# Reading a Phosphatase Surface, One Swap at a Time

The target is a protein-tyrosine-phosphatase from Microbacterium.

Target sequence: MLVSISKVIVVCTGNICRSPMGEVVLRERLAEGEIDADVVSSGISSEELGNPIDPRAAEALAARGYEVPRRTARWVGDTDDVSGDLILAMTRQHRDALIRRGADPARTRLWMEFVPGADDADVSDPWFGDRDGFEETLDLIEAAAPQIVDTIRASRT

Starting binder: SEEEEEEEEERRELAEESQGLTYEERLRAKIRFIQLQLRRLRREYRRAGGGDEAERARILRDMEIFQRRLARTEELLREELERQRRQ

Here is the predicted structure of the unmutated complex.
Amino acid sequence: MLVSISKVIVVCTGNICRSPMGEVVLRERLAEGEIDADVVSSGISSEELGNPIDPRAAEALAARGYEVPRRTARWVGDTDDVSGDLILAMTRQHRDALIRRGADPARTRLWMEFVPGADDADVSDPWFGDRDGFEETLDLIEAAAPQIVDTIRASRT
Amino acid sequence: SEEEEEEEEERRELAEESQGLTYEERLRAKIRFIQLQLRRLRREYRRAGGGDEAERARILRDMEIFQRRLARTEELLREELERQRRQ
């Protein structure tokens, strides 16, 4: 059982596609629920460090009415983004890498754990995909958000 | 178009080949993918012409993002190749 969750870190590889979409969606849903928790996102690799959100991810978010912030990719090696109250990894590989870097295994969960009825453990990388691939990714991201919000809310009571 | 179909086929091949790659191989695949995206964006820019200034501005912004990614990824590849030579 996690302690009170005030800081959530969403993590994928490059921090330009999956984890920024997770950050944006979760931040919006927490605001709608009037839950005062911080959400940031970061990458396991520095390969996109400093780059903006992928235009394809930004387009998918904007089409669903999300405000897409100006932000640049982060890297866990630079930012110590392994110290969140809840760390949400997009894949098992990301989770394992976070734990190797010192993230608390009890606080490091998979995004897909929060998707009701999901068989897959991983949110697939849309990087080489087409625009429909980003829509599918965003669907999975949105599917998990209610249970993530509920978990955060429960931790504060 | 035939060019667009060939590029889509190449994108699919990159997606299929991306699993199990070494870091160097992944960087090379990303470079090729970015080059394909820039070619697509250049075609879209030409097709938009002067008739839709907002669309052209969006395309230019996206091209700038991919151009920056290309330069960064090429730098990372050079660094990785230097690291390998030191082994």
């Amino acid at each position: 059982m996690l302690v009170s969750i005030s800081k959530v870190i969403v993590v994928c590889t490059g921090n330009i596609c999956r984890s920024p979409m997770g950050e944006v969606v979760l931040r919006e849903r927490l605001a709608e629920g009037e839950i005062d928790a911080d959400v940031v996102s970061s990458g396991i690799s520095s390969e996109e460090l400093g780059n903006p959100i992928d235009p394809r991810a930004a387009e998918a978010l904007a089409a669903r009415g999300y405000e897409v912030p100006r932000r640049t990719a982060r890297w866990v090696g630079d930012t110590d983004d392994v110290s969140g109250d809840l760390i949400l990894a997009m894949t098992r590989q990301h989770r394992d890498a976070l734990i190797r870097r010192g993230a608390d295994p009890a606080r490091t969960r998979l995004w897909m754990e929060f998707v009701p009825g999901a068989d897959d453990a991983d949110v697939s990388d849309p990087w080489f995909g087409d625009r429909d691939g980003f829509e599918e990714t965003l669907d999975l991201i949105e599917a998990a958000a209610p249970q993530i919000v509920d978990t955060i809310r429960a931790s504060r009571t | 178009s035939e060019e667009e179909e060939e590029e889509e086929e190449e994108r699919r091949e990159l997606a299929e080949e991306s699993q199990g790659l070494t870091y160097e191989e992944r960087l090379r695949a990303k470079i090729r993918f970015i080059q394909l995206q820039l070619r697509r964006l250049r075609r879209e820019y030409r097709r938009a012409g002067g008739g839709d200034e907002a669309e052209r501005a969006r395309i230019l912004r996206d091209m700038e993002i991919f151009q920056r990614r290309l330069a960064r990824t090429e730098e990372l590849l050079r660094e990785e190749l230097e690291r390998q030579r030191r082994q």

Structures and outcomes alike are computed: each effect reflects how a structure prediction model rates the interface, and no experiment has confirmed any of them.

## R40Y with D62G

Q: The starting binder is the first parent. On its helix 2, R40 becomes tyrosine; on helix 3, D62 becomes glycine. What does the pair do?

A: It ranks lower, so the parent stays. Residue 40 has no steady contact with the target before or after. D62 rests against the target's P55, and G62 hardly reaches it. Glycine has no side chain to offer, which may be part of the loss, but the two swaps are not separated.

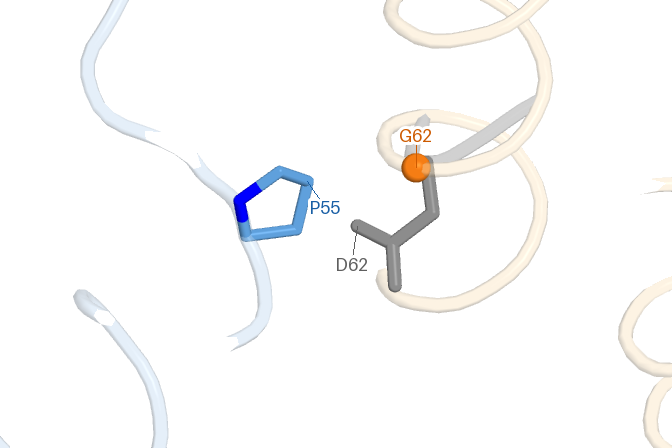
Close-up of D62G near the target's P55, with the old side chain in gray, the new one in orange and the target's residues in blue. The close-ups each come from a single predicted structure, whose polar contacts are dashed; only those that persist from model to model count as bonds in the text.

## A29I with K30I

Q: Two neighbors on helix 2 both become isoleucine. Does a greasier stretch suit this surface?

A: The pair is predicted to be strongly damaging, and the parent is kept. In the parent, A29 packs against the target's F128, while K30 forms salt bridges with E47 and E48 and lies against W127. With both swaps the model settles on no reliable pose, so the new contacts can't be read. Losing K30's positive charge opposite two acids probably contributes.

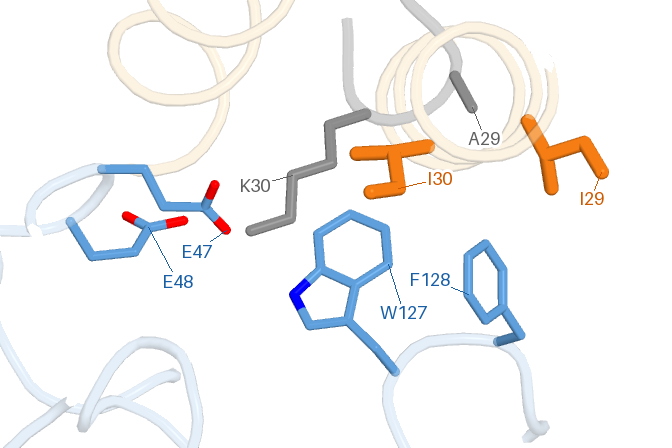
Close-up of K30I and A29I, with the target's E47, E48, W127 and F128.

## R68L

Q: On helix 3, R68 becomes leucine, trading a charge for a greasy side chain. How much does that matter?

A: Hardly at all: the swap is predicted to be tolerated, ranking level with the parent, which is retained. R68 only grazes the target's G50, N51 and P52, and L68 makes no steady contact. There was probably little to lose here.

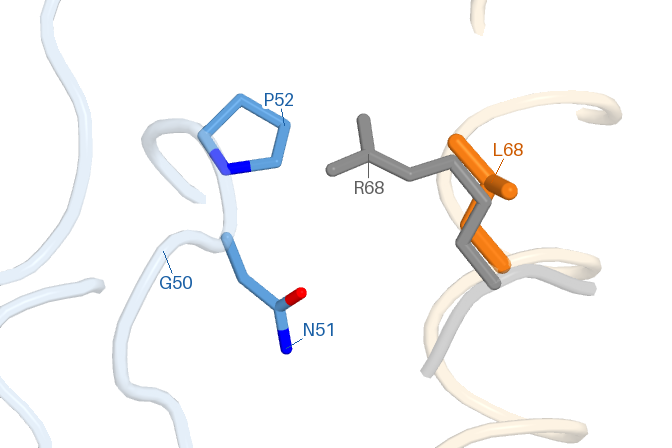
Close-up of R68L, with the target's G50, N51 and P52.

## E44P

Q: E44, on helix 2, becomes proline. What follows?

A: This one is expected to be a weaker binder, and it is not carried forward. Neither E44 nor P44 touches the target steadily, so contacts don't explain the drop. Proline fits poorly inside a helix, so the harm may come through the binder's own shape.

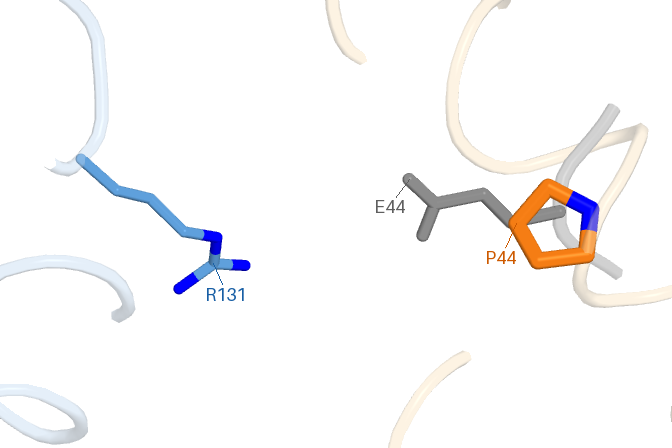
Close-up of E44P, with the target's R131.

## A29L with K30R

Q: The same two neighbors on helix 2 change again, this time to leucine and arginine. Does keeping the positive charge at 30 rescue the pair?

A: Not fully: the pair is expected to hurt, and the parent stands. R30 keeps the salt bridges with the target's E47 and E48 and the packing on W127. L29, though larger than alanine, now scarcely meets F128, and the binder's R69 loses its packing on W127. Leucine's bulk may fit badly, but the pair leaves that unproven.

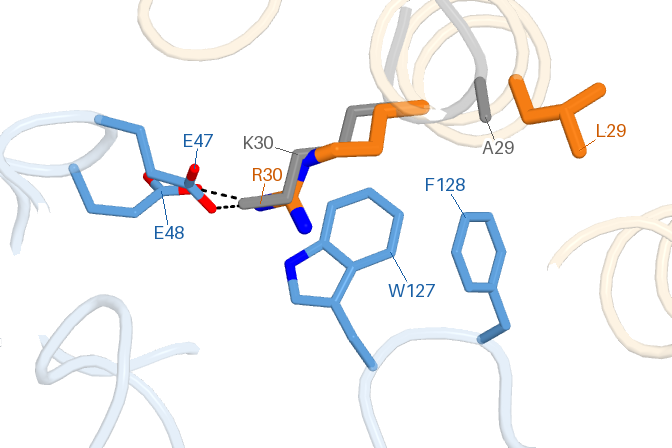
Close-up of K30R and A29L, with the target's E47, E48, W127 and F128.

## T73K

Q: On helix 3, T73 becomes lysine. Is a new positive charge welcome there?

A: Yes, it is predicted to be advantageous, and the T73K design becomes the parent. T73 has no steady contact, whereas K73 packs against the target's E47 and forms salt bridges with E47 and E48. Some neighbors give ground: R26 loses its bridge to E47 and K30 its bridge to E48. Opposite charges meeting at a previously idle position likely account for the gain.

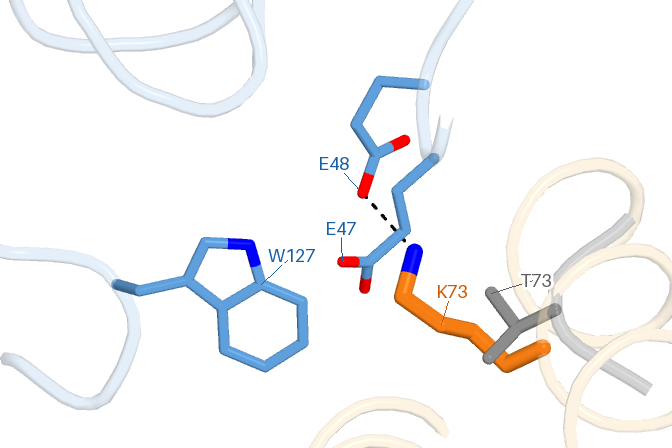
Close-up of T73K, with the target's E47, E48 and W127.

## K30W with R69E

Q: K30 on helix 2 becomes tryptophan, and R69 on helix 3 becomes glutamate. Can the interface absorb both?

A: The pair ranks far lower, leaving the parent in place. Before the swaps, K30 bridges to the target's E47 and packs on W127 and F128, while R69 bridges to E48 and D54. Afterwards no pose is reliable enough to read. E69 would put a negative charge where the target is already acidic, a likely source of trouble, though the swaps aren't tested apart.

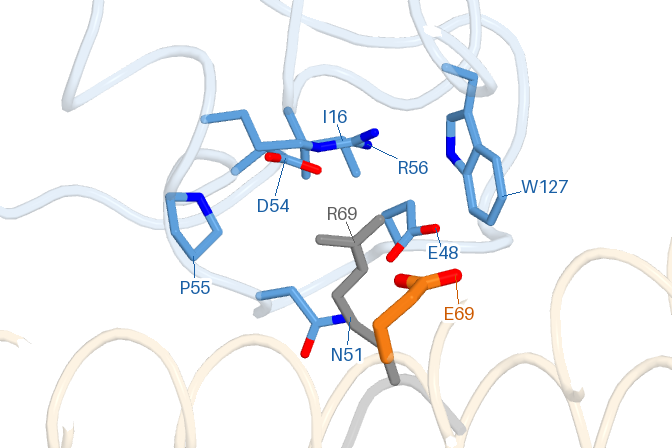
Close-up of R69E laid onto the earlier design's pose, with the target's I16, E48, N51, D54, P55, R56 and W127.

## K30R

Q: Now K30 becomes arginine on its own. Are the two positive side chains interchangeable?

A: Not in this prediction: the swap is expected to make a weaker binder, and the parent is unchanged. R30 still packs on the target's W127 and F128, but its salt bridge moves from E47 to D125, while the binder's R26 picks up E47. Charge is conserved, so the bulkier arginine may simply fit less well.

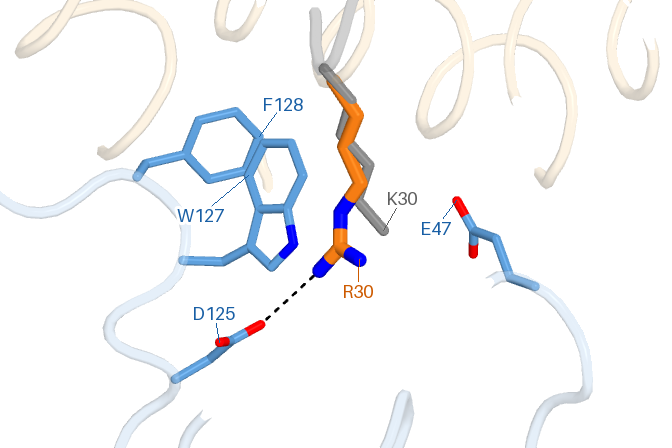
Close-up of K30R, with the target's E47, D125, W127 and F128.

## I65Q

Q: On helix 3, I65 becomes glutamine, similar in reach but polar. Does the surface mind?

A: Very much: the swap is predicted to be severely damaging, and the parent remains. I65 packs on the target's P52 and P55; Q65 keeps only P55. A polar side chain probably gains less from sitting against prolines than a greasy one does.

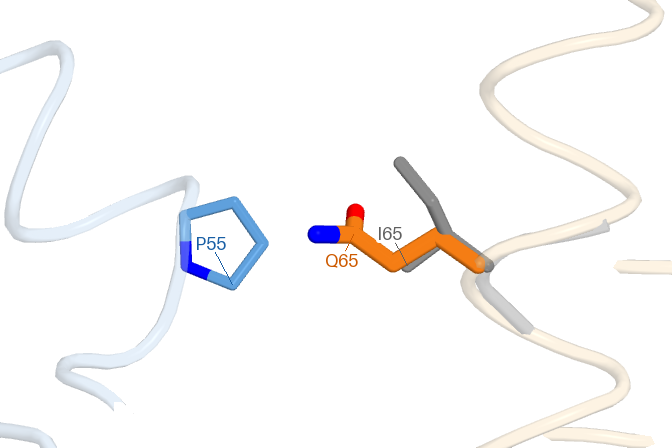
Close-up of I65Q, with the old binder laid onto the new pose and the target's P55 drawn.

## I65P

Q: The same isoleucine becomes proline, which is nonpolar but rigid. Is greasiness enough?

A: No, this swap also ranks far lower, and the parent holds. The whole pose shifts, and P65 has no steady contact in place of I65's packing on the target's P52 and P55. Proline tends to disrupt helices, which may be why.

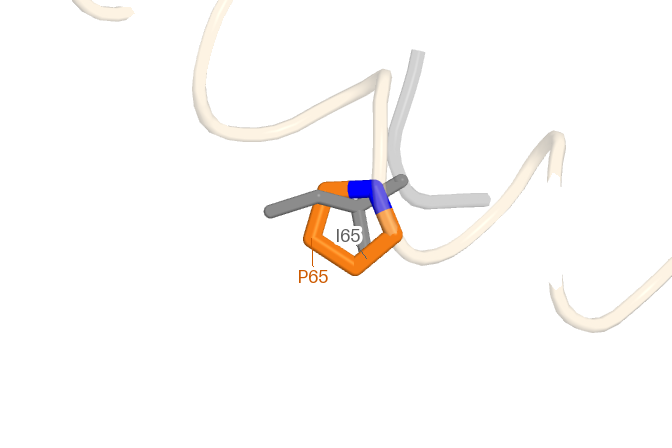
Close-up of I65P, with the old binder laid onto the new pose; no target residue is close enough to be drawn.

## K30F with Q37Y

Q: On helix 2, K30 becomes phenylalanine and Q37 becomes tyrosine. Do two aromatic rings pay off?

A: Together they are expected to hurt, so neither is kept. F30 still packs on the target's W127 and F128 but gives up the salt bridge with E47. Y37 packs on R56, which Q37 only brushed. The lost charge pairing may outweigh the added packing, though the swaps came as a pair.

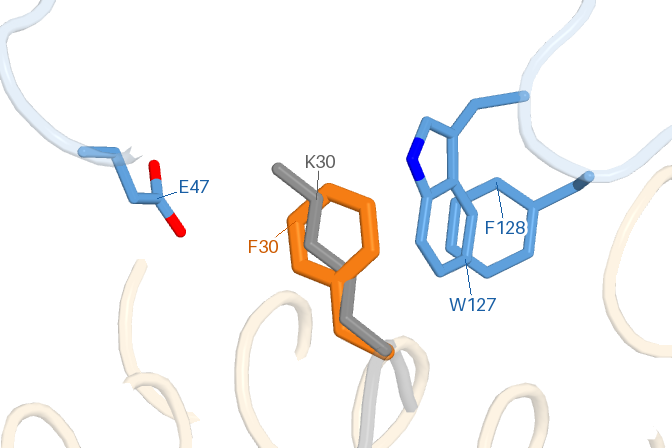
Close-up of K30F, with the target's E47, W127 and F128.

## S18Q with Q37L

Q: S18 on helix 1 becomes glutamine, and Q37 on helix 2 becomes leucine. What does this pair bring?

A: It ranks higher, and both swaps join T73K in the new parent. The contacts do not explain why. S18 packs on the target's F128, but Q18 touches nothing steadily; L37 skims R56 just as Q37 did. The binder's R11 even loses its hydrogen bond to the backbone of F128. Which swap helps is unknown.

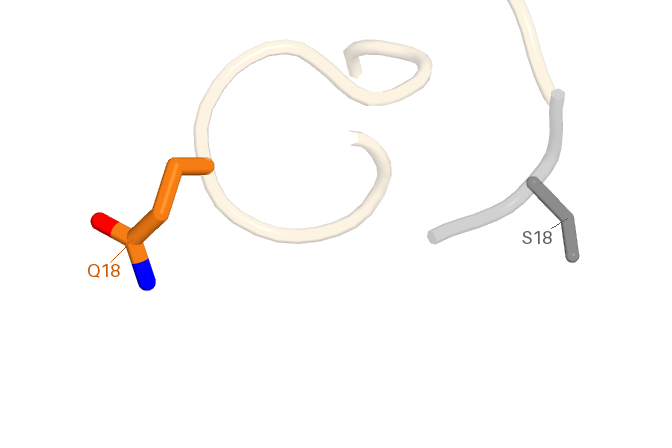
Close-up of S18Q, with the old binder laid onto the new pose; no target residue is close enough to be drawn.

## I65W with R69W

Q: Two helix 3 positions, I65 and R69, both become tryptophan. Does more aromatic surface help?

A: The pair is predicted to be badly damaging, and the parent stays. W65 keeps the target's P55 but loses P52. W69 packs on I16, D54 and W127, yet R69's salt bridges with E48 and D54 are gone. Bulk seems a poor replacement for charge pairing, although this round can't divide the blame.

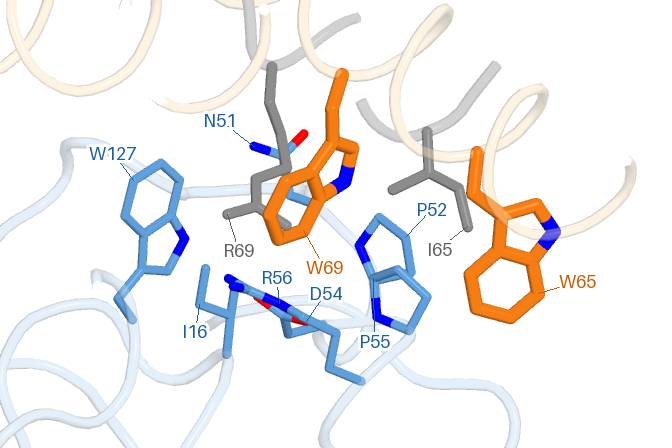
Close-up of R69W and I65W, with the target's I16, N51, P52, D54, P55, R56 and W127.

## F33Y with K73Y

Q: F33 on helix 2 and K73 on helix 3 both become tyrosine. Do their hydroxyl groups earn their place?

A: Not on balance: the pair is expected to be a weaker binder, and the parent is kept. Y33 still packs on the target's W127 and F128 and adds hydrogen bonds to the backbone of F128 and G129. Y73 replaces salt bridges to E47 and E48 with a hydrogen bond to E48. Loss of K73's charge may dominate, but the pair is unresolved.

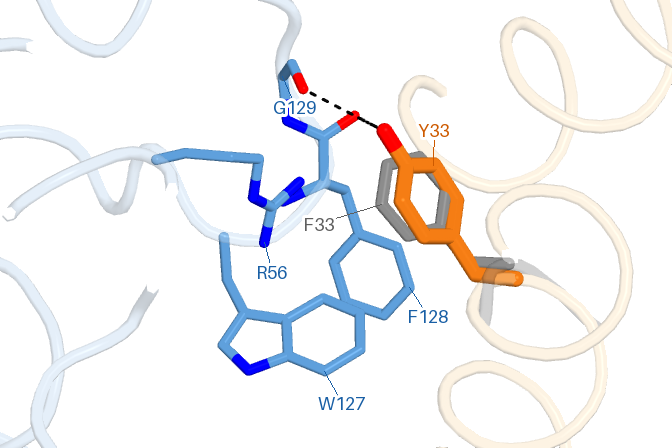
Close-up of F33Y, with the target's R56, W127, F128 and G129.

## L76R

Q: On helix 3, L76 becomes arginine, near an acidic part of the target. Does another positive charge help?

A: It ranks lower, and the parent goes on unchanged. R76 still packs on the target's E47 and gains a hydrogen bond to the backbone of S46, but no salt bridge appears. The new contact perhaps fails to repay the loss of a greasy side chain.

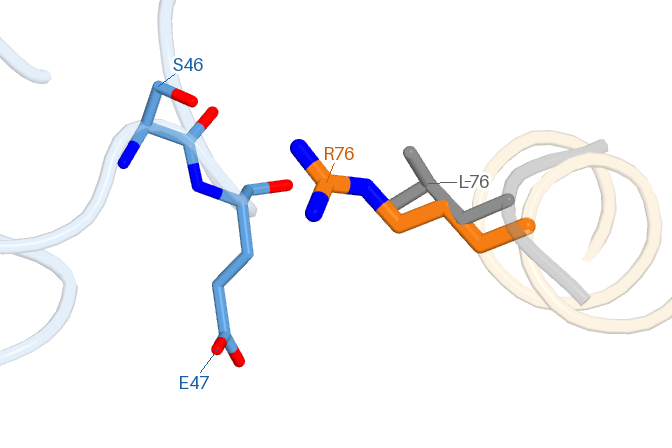
Close-up of L76R, with the target's S46 and E47.

## R69W

Q: R69 becomes tryptophan again, now alone. Was it harmful in its own right?

A: Yes, it is predicted to be highly damaging by itself, and the parent survives. W69 packs on the target's I16, N51, P52, D54 and P55, more residues than R69 packed on, but the salt bridges with E48 and D54 vanish. Charge pairing seems to matter more here than packing.

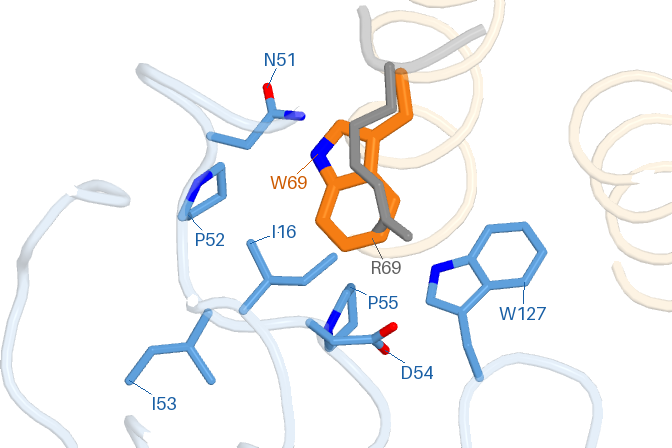
Close-up of R69W, with the target's I16, N51, P52, I53, D54, P55 and W127.

## E17L

Q: On helix 1, E17 becomes leucine. Does the target notice?

A: Barely, if at all: the swap is predicted to be tolerated, about level with the parent, which is not replaced. Neither side chain has a steady contact with the target, which fits the flat result.

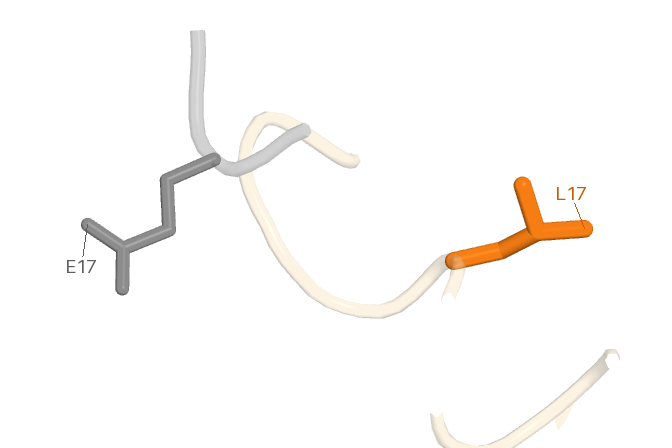
Close-up of E17L, with the old binder laid onto the new pose; no target residue is close enough to be drawn.

## The design that remains

The overall best carries T73K, S18Q and Q37L, and is predicted to be a far stronger binder than the start.

Final binder: SEEEEEEEEERRELAEEQQGLTYEERLRAKIRFIQLLLRRLRREYRRAGGGDEAERARILRDMEIFQRRLARKEELLREELERQRRQ

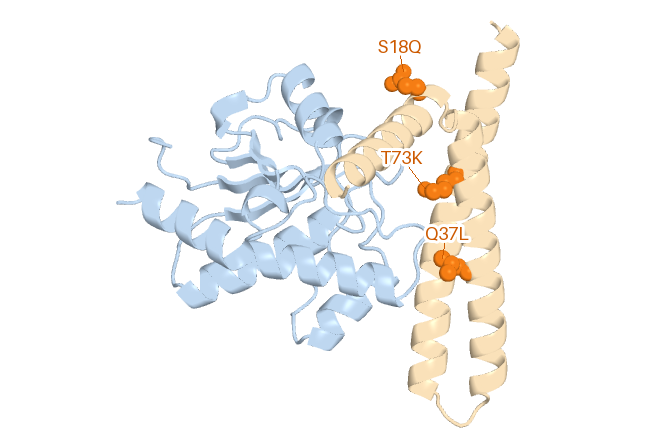
The whole final complex, with the target in pale blue, the binder in pale orange and the side chains that differ from the start as orange spheres.

## What this target wants from a binder

The predictions favor positive charge facing the target's acidic E47, E48 and D54. At 69, arginine is the one to keep: tryptophan alone is strongly disfavored, and glutamate fared badly in a pair. At 73, lysine beats threonine; tyrosine lost ground, but only alongside F33Y. At 30, lysine is preferred even to arginine, and the greasy or aromatic replacements all failed in company with other swaps.

They also favor a greasy isoleucine at 65 against P52 and P55. Glutamine and proline each cost a great deal there, and tryptophan did no better in a pair. Leucine at 76 looks preferable to arginine. F33 packs on W127 and F128 and is best left alone, though its own share is untested. Small A29 sits against F128, and larger residues there are suspect but never tried singly.

Avoid proline within the helices, even away from the contact surface, and avoid trading a salt bridge for bulk. Positions 17 and 68 appear forgiving. The benefit of S18Q with Q37L is worth keeping as a pair, with its cause left open.